Designing a nanobody against a Prevotellaceae DUF3828 domain-containing protein

Target sequence, possibly one domain of the full protein: MNKMKIYLIVCFFYVSLLPIQAQDSNAEFFFKKVLTCNTRIWESKTSPDSINKQLIDLYQKTCTKRLFGKLVNELKQNGLDHDLITSDYGFDKHSLKTINVSKYSFNIYRVSYQVFMPDINGKQKKYDVVLYYEIKMVNKNFKINGISVLLENGTICRIV

Starting nanobody: QVQLVESGGGLVQPRGSLRLSCAASGFTRRIFLMSWYRQAPGKEREMVSTIDISDGATNYSDSVKGRFTISRDNAKNTVYLHMNSLKPEDTAVYYCNAALPRGNPWGQGTQVTVSS

Computed backbone of the complex, before any changes:
């Protein structure tokens, strides 16, 4: 019997006054690298313990100390149940070709891309994914401090 | 975890109408498809209708085409099953199911009984 913990049930609505289409090549490089690396770890065919260690290493390098602590606690409590970095969508080669990274507000980046999922007939269909990453700069390095997802109802829901 | 809560079941007379609701909660994941299934006593659970949350495309089993309509309200994270021209054969527990990137959670079900 799996017990689910309620981590963070926080949703908020945004009306942004800042341009959401602004390009930032440094942010784009960071997100492409993080998302690609994260997905490779999740898809690896090594032991669960090895996957955990690799995820912890990734989180340590790419997240603030605050978020790192939350993500490690999630792994301890629930194991490899949720890929919180991508809200379980993953990030494939098509995602890499379709990614768009723009600054949403002061410290929030909007990252969009496409994934393939089965449609109502079982045929592969492209679906849009929109994630919002709160970023803090630490010694000129991007660090993720929070993750939110755009739901179909138009709300932005904080994951961590 | 996404949780699904069905409501709107009950006792109805033949040729009557009923609207079922399935509300989704649990804010960490995107739902791609939502479906209604039903299970009559002694029978296997069968698909009734499915809707694609993103574009509104629908699918129906042959037994309900023309009588049932699935719809969505994405603002409320809710899908509906509008059931018309109900028959005693529609008597079943109706279950909501969601397709997520990882997992296919089920609701607890709501009883629909069409009197004979």
């Amino acid at each position: 019997m799996n017990k689910m913990k309620i981590y963070l049930i926080v949703c908020f609505f945004y009306v942004s006054l800042l341009p959401i289409q602004a390009q930032d090549s440094n942010a784009e490089f960071f997100f492409k690298k993080v998302l690609t690396c994260n997905t490779r770890i999740w898809e690896s065919k090594t032991s669960p313990d090895s996957i955990n260690k690799q995820l912890i290493d990734l989180y340590q390098k790419t997240c603030t100390k605050r978020l790192f602590g939350k993500l490690v606690n999630e792994l301890k409590q629930n194991g490899l149940d949720h890929d919180l970095i991508t809200s379980d969508y993953g990030f494939d080669k098509h995602s890499l070709k379709t990614i768009n990274v723009s600054k949403y507000s002061f410290n929030i980046y909007r990252v969009s891309y496409q994934v393939f999922m089965p449609d109502i007939n079982g045929k592969q269909k492209k679906y849009d994914v929109v994630l919002y990453y709160e970023i803090k700069m630490v010694n000129k390095n991007f660090k993720i401090n929070g993750i939110s997802v755009l739901l179909e109802n138009g709300t932005i829901c904080r994951i961590v | 975890q996404v949780q699904l809560v069905e409501s709107g079941g009950g006792l109805v007379q033949p040729r009557g109408s009923l609207r079922l609701s399935c509300a989704a909660s649990g804010f960490t994941r995107r739902i791609f498809l939502m479906s209604w299934y039903r299970q009559a006593p002694g029978k296997e659970r069968e698909m009734v209708s499915t809707i694609d949350i993103s574009d509104g495309a629908t699918n129906y089993s042959d037994s309900v085409k023309g009588r049932f309509t699935i719809s969505r309200d994405n603002a409320k994270n809710t899908v509906y099953l509008h059931m018309n021209s109900l028959k005693p054969e529609d008597t079943a527990v109706y279950y909501c199911n969601a397709a997520l990137p990882r997992g296919n959670p089920w609701g607890q079900g709501t009883q629909v009984t069409v009197s004979s």

The site consisted mainly of the target loop around H82 to Y89, the strands and loop from V115 to D128, and nearby E152. It offered aromatic and aliphatic surface bordered by charges, mostly acidic. All structures and outcomes here came from computational prediction, and none was measured in an assay. Each mutant was built on, and compared with, the current lead, meaning the best design up to that point.

The first mutant combined F to V at position 27, D to W at 52 and L to I at 100. Predicted binding was greatly reduced, and no reliable pose emerged. Binder D52 in CDR2 had paired with target K125 and hydrogen-bonded to target Y127. Tryptophan cannot keep that salt bridge, a plausible but unisolated cause.

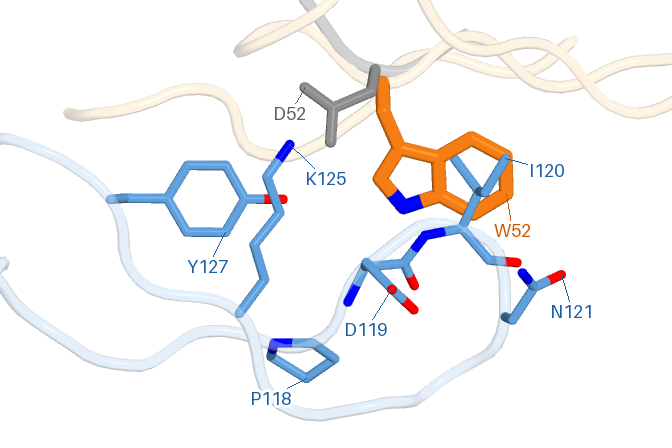
D to W at position 52, overlaid on the earlier pose near target K125 and Y127, with the old side chain gray, the new one orange and target residues blue. In every panel, a dashed line is a polar contact in that particular model; the text goes by what most predictions agree on, which may be fewer bonds.

Changing T to Y at position 28, R to G at 29 and F to Y at 32, all in CDR1, was predicted to be advantageous, and this became the current lead. The pose shifted. Where threonine had offered a backbone hydrogen bond, binder Y28 lay against target H82, L84, S87 and I159 and hydrogen-bonded to E74. Binder G29 gave up arginine's salt bridge with target D88 but bonded backbone to backbone with S87, while binder Y32 stayed against target M117 and Y127. The credit could not be divided.

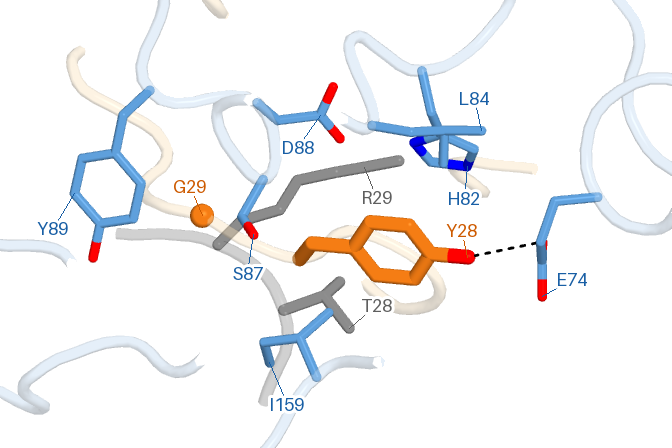
R to G at position 29 and T to Y at 28, near target E74, H82 and S87.

G to S at position 29 left predicted binding unchanged and was not kept. Serine hydrogen-bonded to target D88 while binder Y28 lost its bond to target E74, suggesting an even trade.

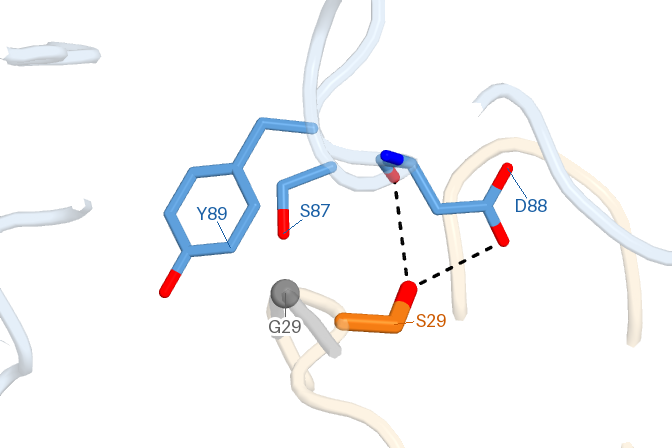
G to S at position 29, beside target S87, D88 and Y89.

With Y to R at position 28, S to P at 54 and P to F at 101, predicted binding improved, and all were carried forward. Binder R28 formed a salt bridge with target E74, and the new proline settled against target Y127. In CDR3, F101 reached target F91, V115 and M117, hydrophobic surface that suits a large ring and that the old proline had missed.

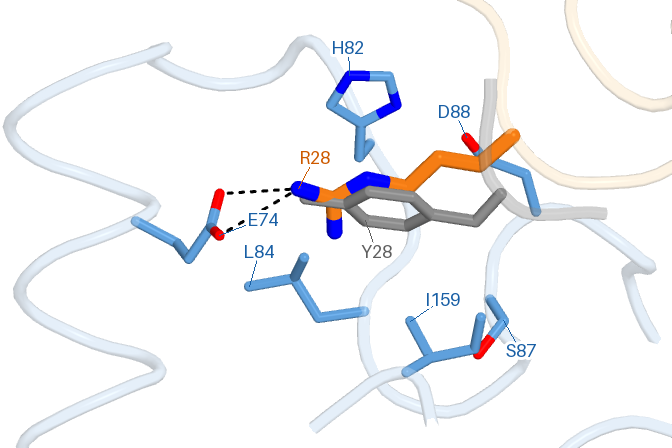
Y to R at position 28, near target E74, H82 and D88.

A to K at position 99 was predicted to be tolerated, and the current lead stood. Lysine reached target M117 and P118 where alanine had no lasting contact, so extra contact alone was not enough.

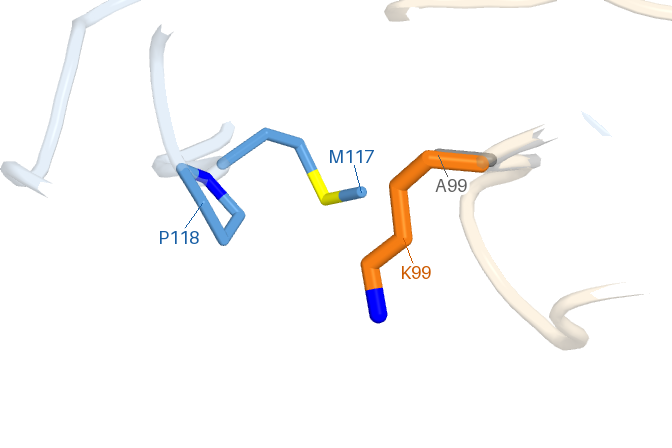
A to K at position 99, beside target M117 and P118.

Together, R to G at position 28, Y to R at 32 and D to E at 52 were predicted to be severely damaging. Glycine lost the hold on target E74 and H82, and binder R32 brought charge against hydrophobic target M117. The longer E52 still paired with target K125, but lost the hydrogen bond to Y127 and approached target D119, probably causing repulsion.

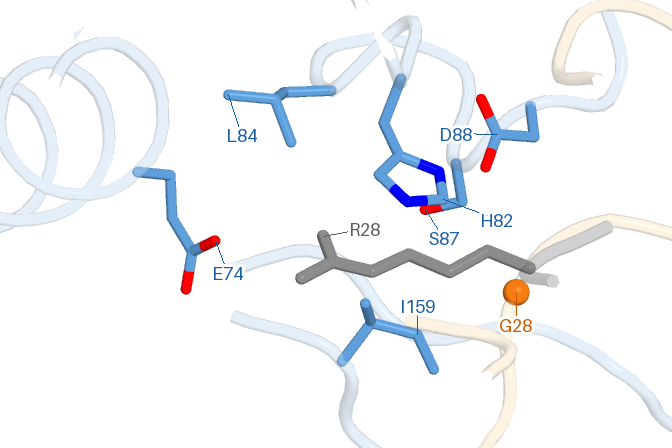
R to G at position 28, near target E74, H82 and D88.

Another mutant carried R to T at position 28, Y to F at 32 and F to R at 101, and its predicted binding was reduced. Threonine only grazed the target, while binder F32 packed much as tyrosine had. Binder R101 bonded to the backbone of target F116 but abandoned Y89, F91, V115 and M117, likely a poor exchange.

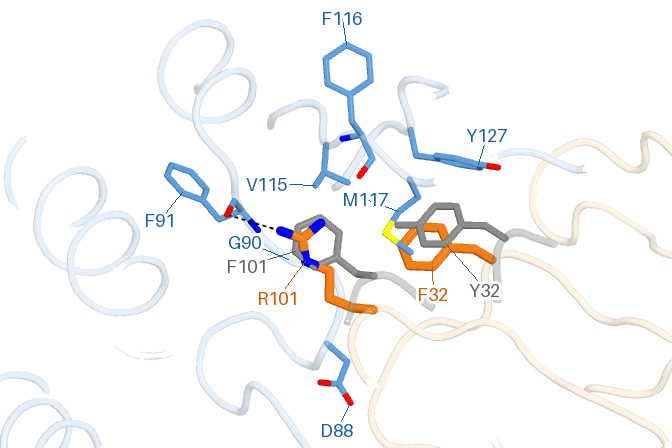
F to R at position 101 and Y to F at 32, near target V115, F116, M117 and Y127.

Combining T to P at position 58, L to S at 100 and F to I at 101 sharply reduced predicted binding. The mutant could not be placed confidently, leaving no new contacts to read. Of the replaced residues, only F101 had packed substantially on the target, though the other changes could have disturbed the nanobody's own shape.

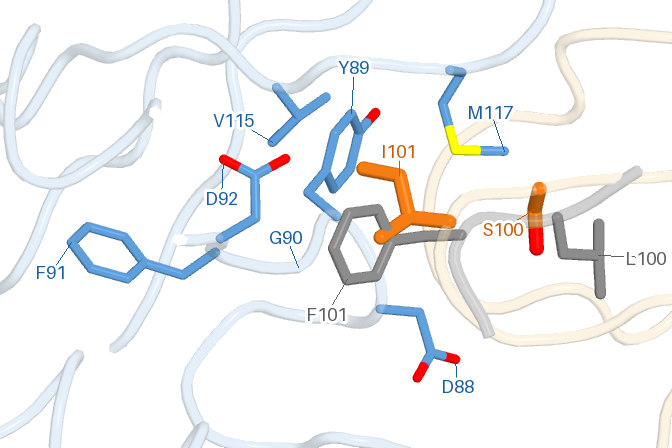
F to I at position 101 and L to S at 100, overlaid on the earlier pose near target Y89, F91 and M117.

L to F at position 100 made no real difference to predicted binding and was dropped. Either side chain merely brushed target M117, so the ring apparently had little to grip.

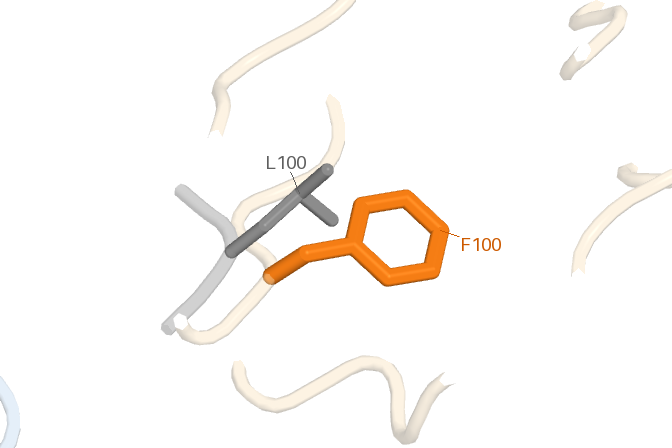
L to F at position 100, with no target residue close enough to draw.

Reverting R to Y at position 28 was predicted to be tolerated, and arginine stayed. Tyrosine replaced the salt bridge to target E74 with packing against L84 and I159. This suggests that the earlier gain came from binder P54, F101 or both.

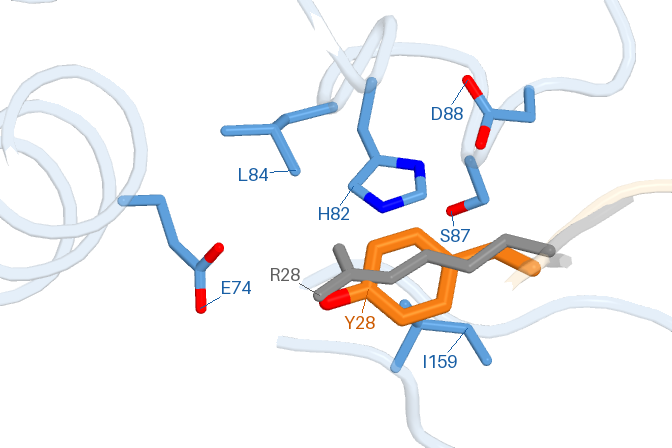
R to Y at position 28, near target E74, L84 and I159.

G to R at position 29, Y to E at 32 and D to E at 52 were jointly predicted to be highly damaging. Without a dependable pose, the cause was uncertain. Binder E32 would have put an acid where a ring had covered target M117 and Y127, and E52 may have been too long for its polar partners.

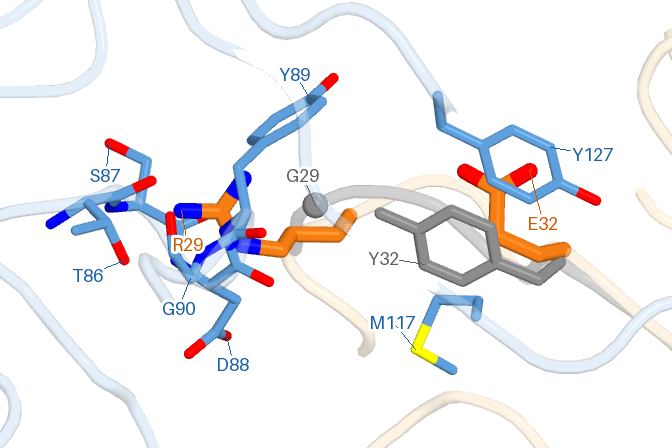
G to R at position 29 and Y to E at 32, overlaid on the earlier pose near target S87, M117 and Y127.

After R to I at position 28, predicted binding was about the same, so the current lead remained. Isoleucine rested against target H82, S87 and D88, again suggesting that packing could substitute for the salt bridge.

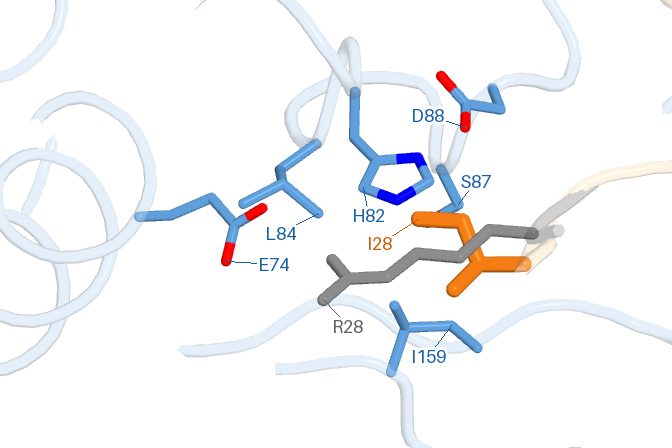
R to I at position 28, near target H82, S87 and D88.

R to K at position 28 was predicted to be neutral and was not adopted. Lysine preserved the charge pair with target E74 without arginine's packing on H82 and D88, so either kind of interaction seemed sufficient.

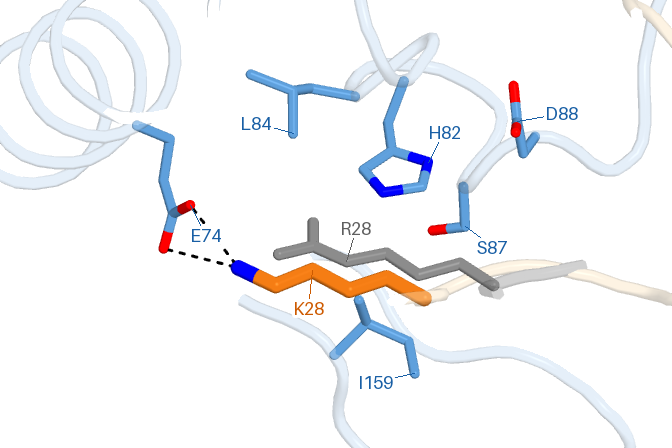
R to K at position 28, near target E74 and H82.

A mutant with L to R at position 33, D to Q at 55 and R to Y at 102 had reduced predicted binding. Binder R33 gained a hydrogen bond to the backbone of target P118, but the other changes removed salt bridges to target K125 and D83. Tyrosine still hydrogen-bonded to D83, yet the new contacts apparently did not compensate.

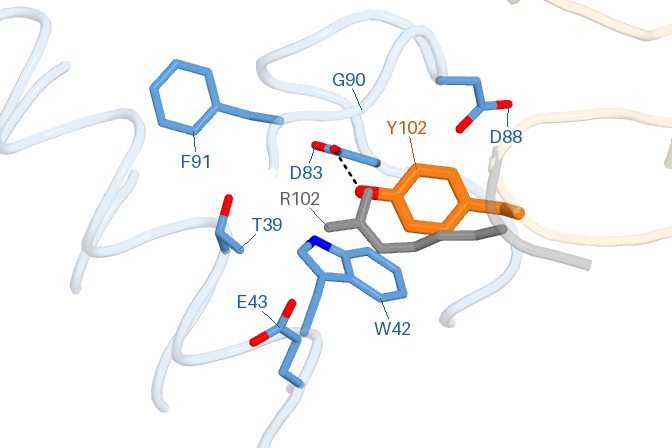
R to Y at position 102, near target W42, D83 and D88.

On its own, F to K at position 27 was predicted to be advantageous, and this mutant became the current lead. Phenylalanine had made no steady contact and lysine only skimmed target I159, so direct contacts did not explain the gain. CDR1 may have settled differently, since binder Y32 gained a hydrogen bond to the backbone of target Y89, but that bond had also appeared in neutral mutants.

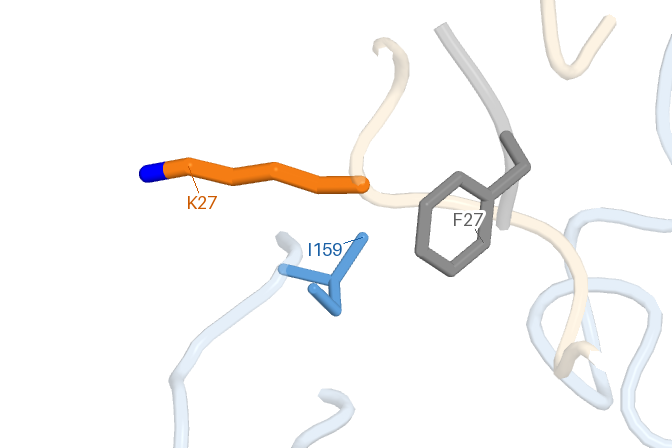
F to K at position 27 near target I159, with the old binder overlaid on the new pose.

I to R at position 51, P to A at 54 and R to Q at 102 were predicted to be damaging as a set. Binder position 51 remained peripheral. Alanine kept proline's contact with target Y127 but not E152, and glutamine lost arginine's contact with target W42, so thinner packing may have been responsible.

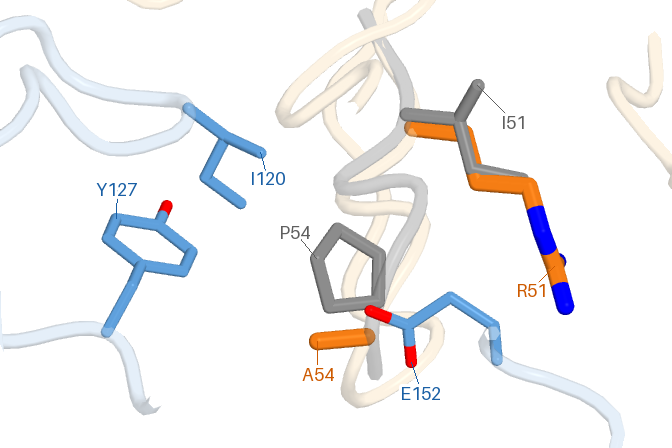
P to A at position 54 and I to R at 51, near target I120, Y127 and E152.

Changing G to P at position 29, R to N at 30 and I to L at 31 reduced predicted binding. Proline, which restricts the backbone and lacks an amide hydrogen, lost the bond to target S87. The short, neutral N30 touched target D88 but gave up arginine's packing on Y89, hydrogen bond to D128 and salt bridge with E152. Binder position 31 had little contact either way.

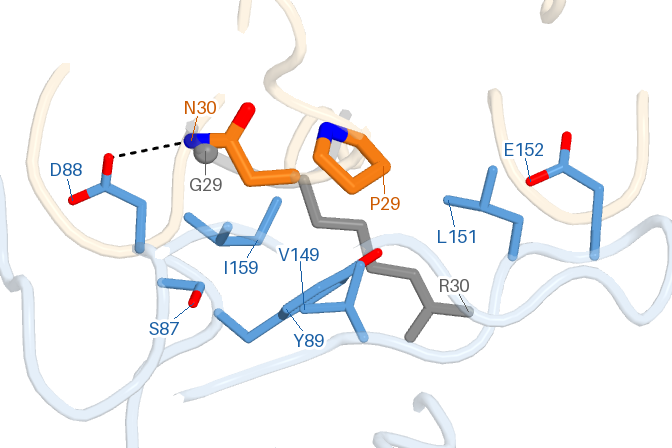
R to N at position 30 and G to P at 29, near target S87, Y89 and E152.

With L to F at position 33, D to F at 52 and A to R at 57, predicted binding fell steeply. The pose moved, with both new rings against target D119. Binder F52 could not keep aspartate's polar bonds to target K125 and Y127, and binder R57 paired with target D119 but sat near the like charge of K125. Both effects may have contributed.

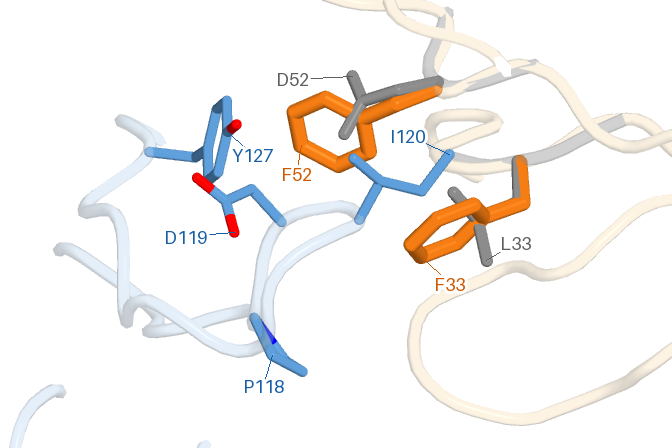
D to F at position 52 and L to F at 33, near target D119, I120 and Y127, with the old binder overlaid on the new pose.

The best design overall carried K27, R28, G29, Y32, P54 and F101. Its modelled interface was confident, and its predicted binding was greatly improved over the start.

Final nanobody: QVQLVESGGGLVQPRGSLRLSCAASGKRGRIYLMSWYRQAPGKEREMVSTIDIPDGATNYSDSVKGRFTISRDNAKNTVYLHMNSLKPEDTAVYYCNAALFRGNPWGQGTQVTVSS

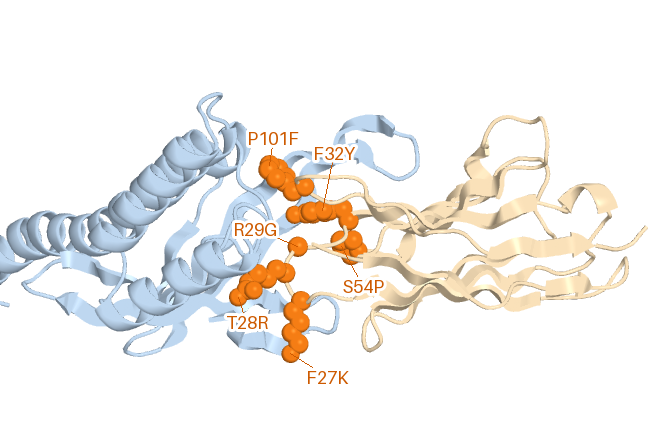
The whole final complex, with the target pale blue, the binder pale orange and side chains that differ from the start as orange spheres.

The predictions favored aromatic rings at binder positions 32 and 101, covering the target patch of Y89, V115, M117 and Y127. Around it they favored matched charges, with binder D52 and D55 facing target K125 and binder R30 facing target E152. Binder P54 against target Y127 and binder R102 against target W42 added packing. Most of these preferences were inferred from combined changes.

Single changes showed that binder position 28 accepted R, K, Y or I, that 29 accepted glycine or serine, and that 27 did better with lysine than phenylalanine. Extra bulk at 99 or 100 brought no predicted benefit. The changes to avoid, each seen only alongside others, were replacing D52 (even with glutamate), putting charge at 32, losing the ring at 101, placing proline at 29 and removing the charged side chains at 30, 55 or 102.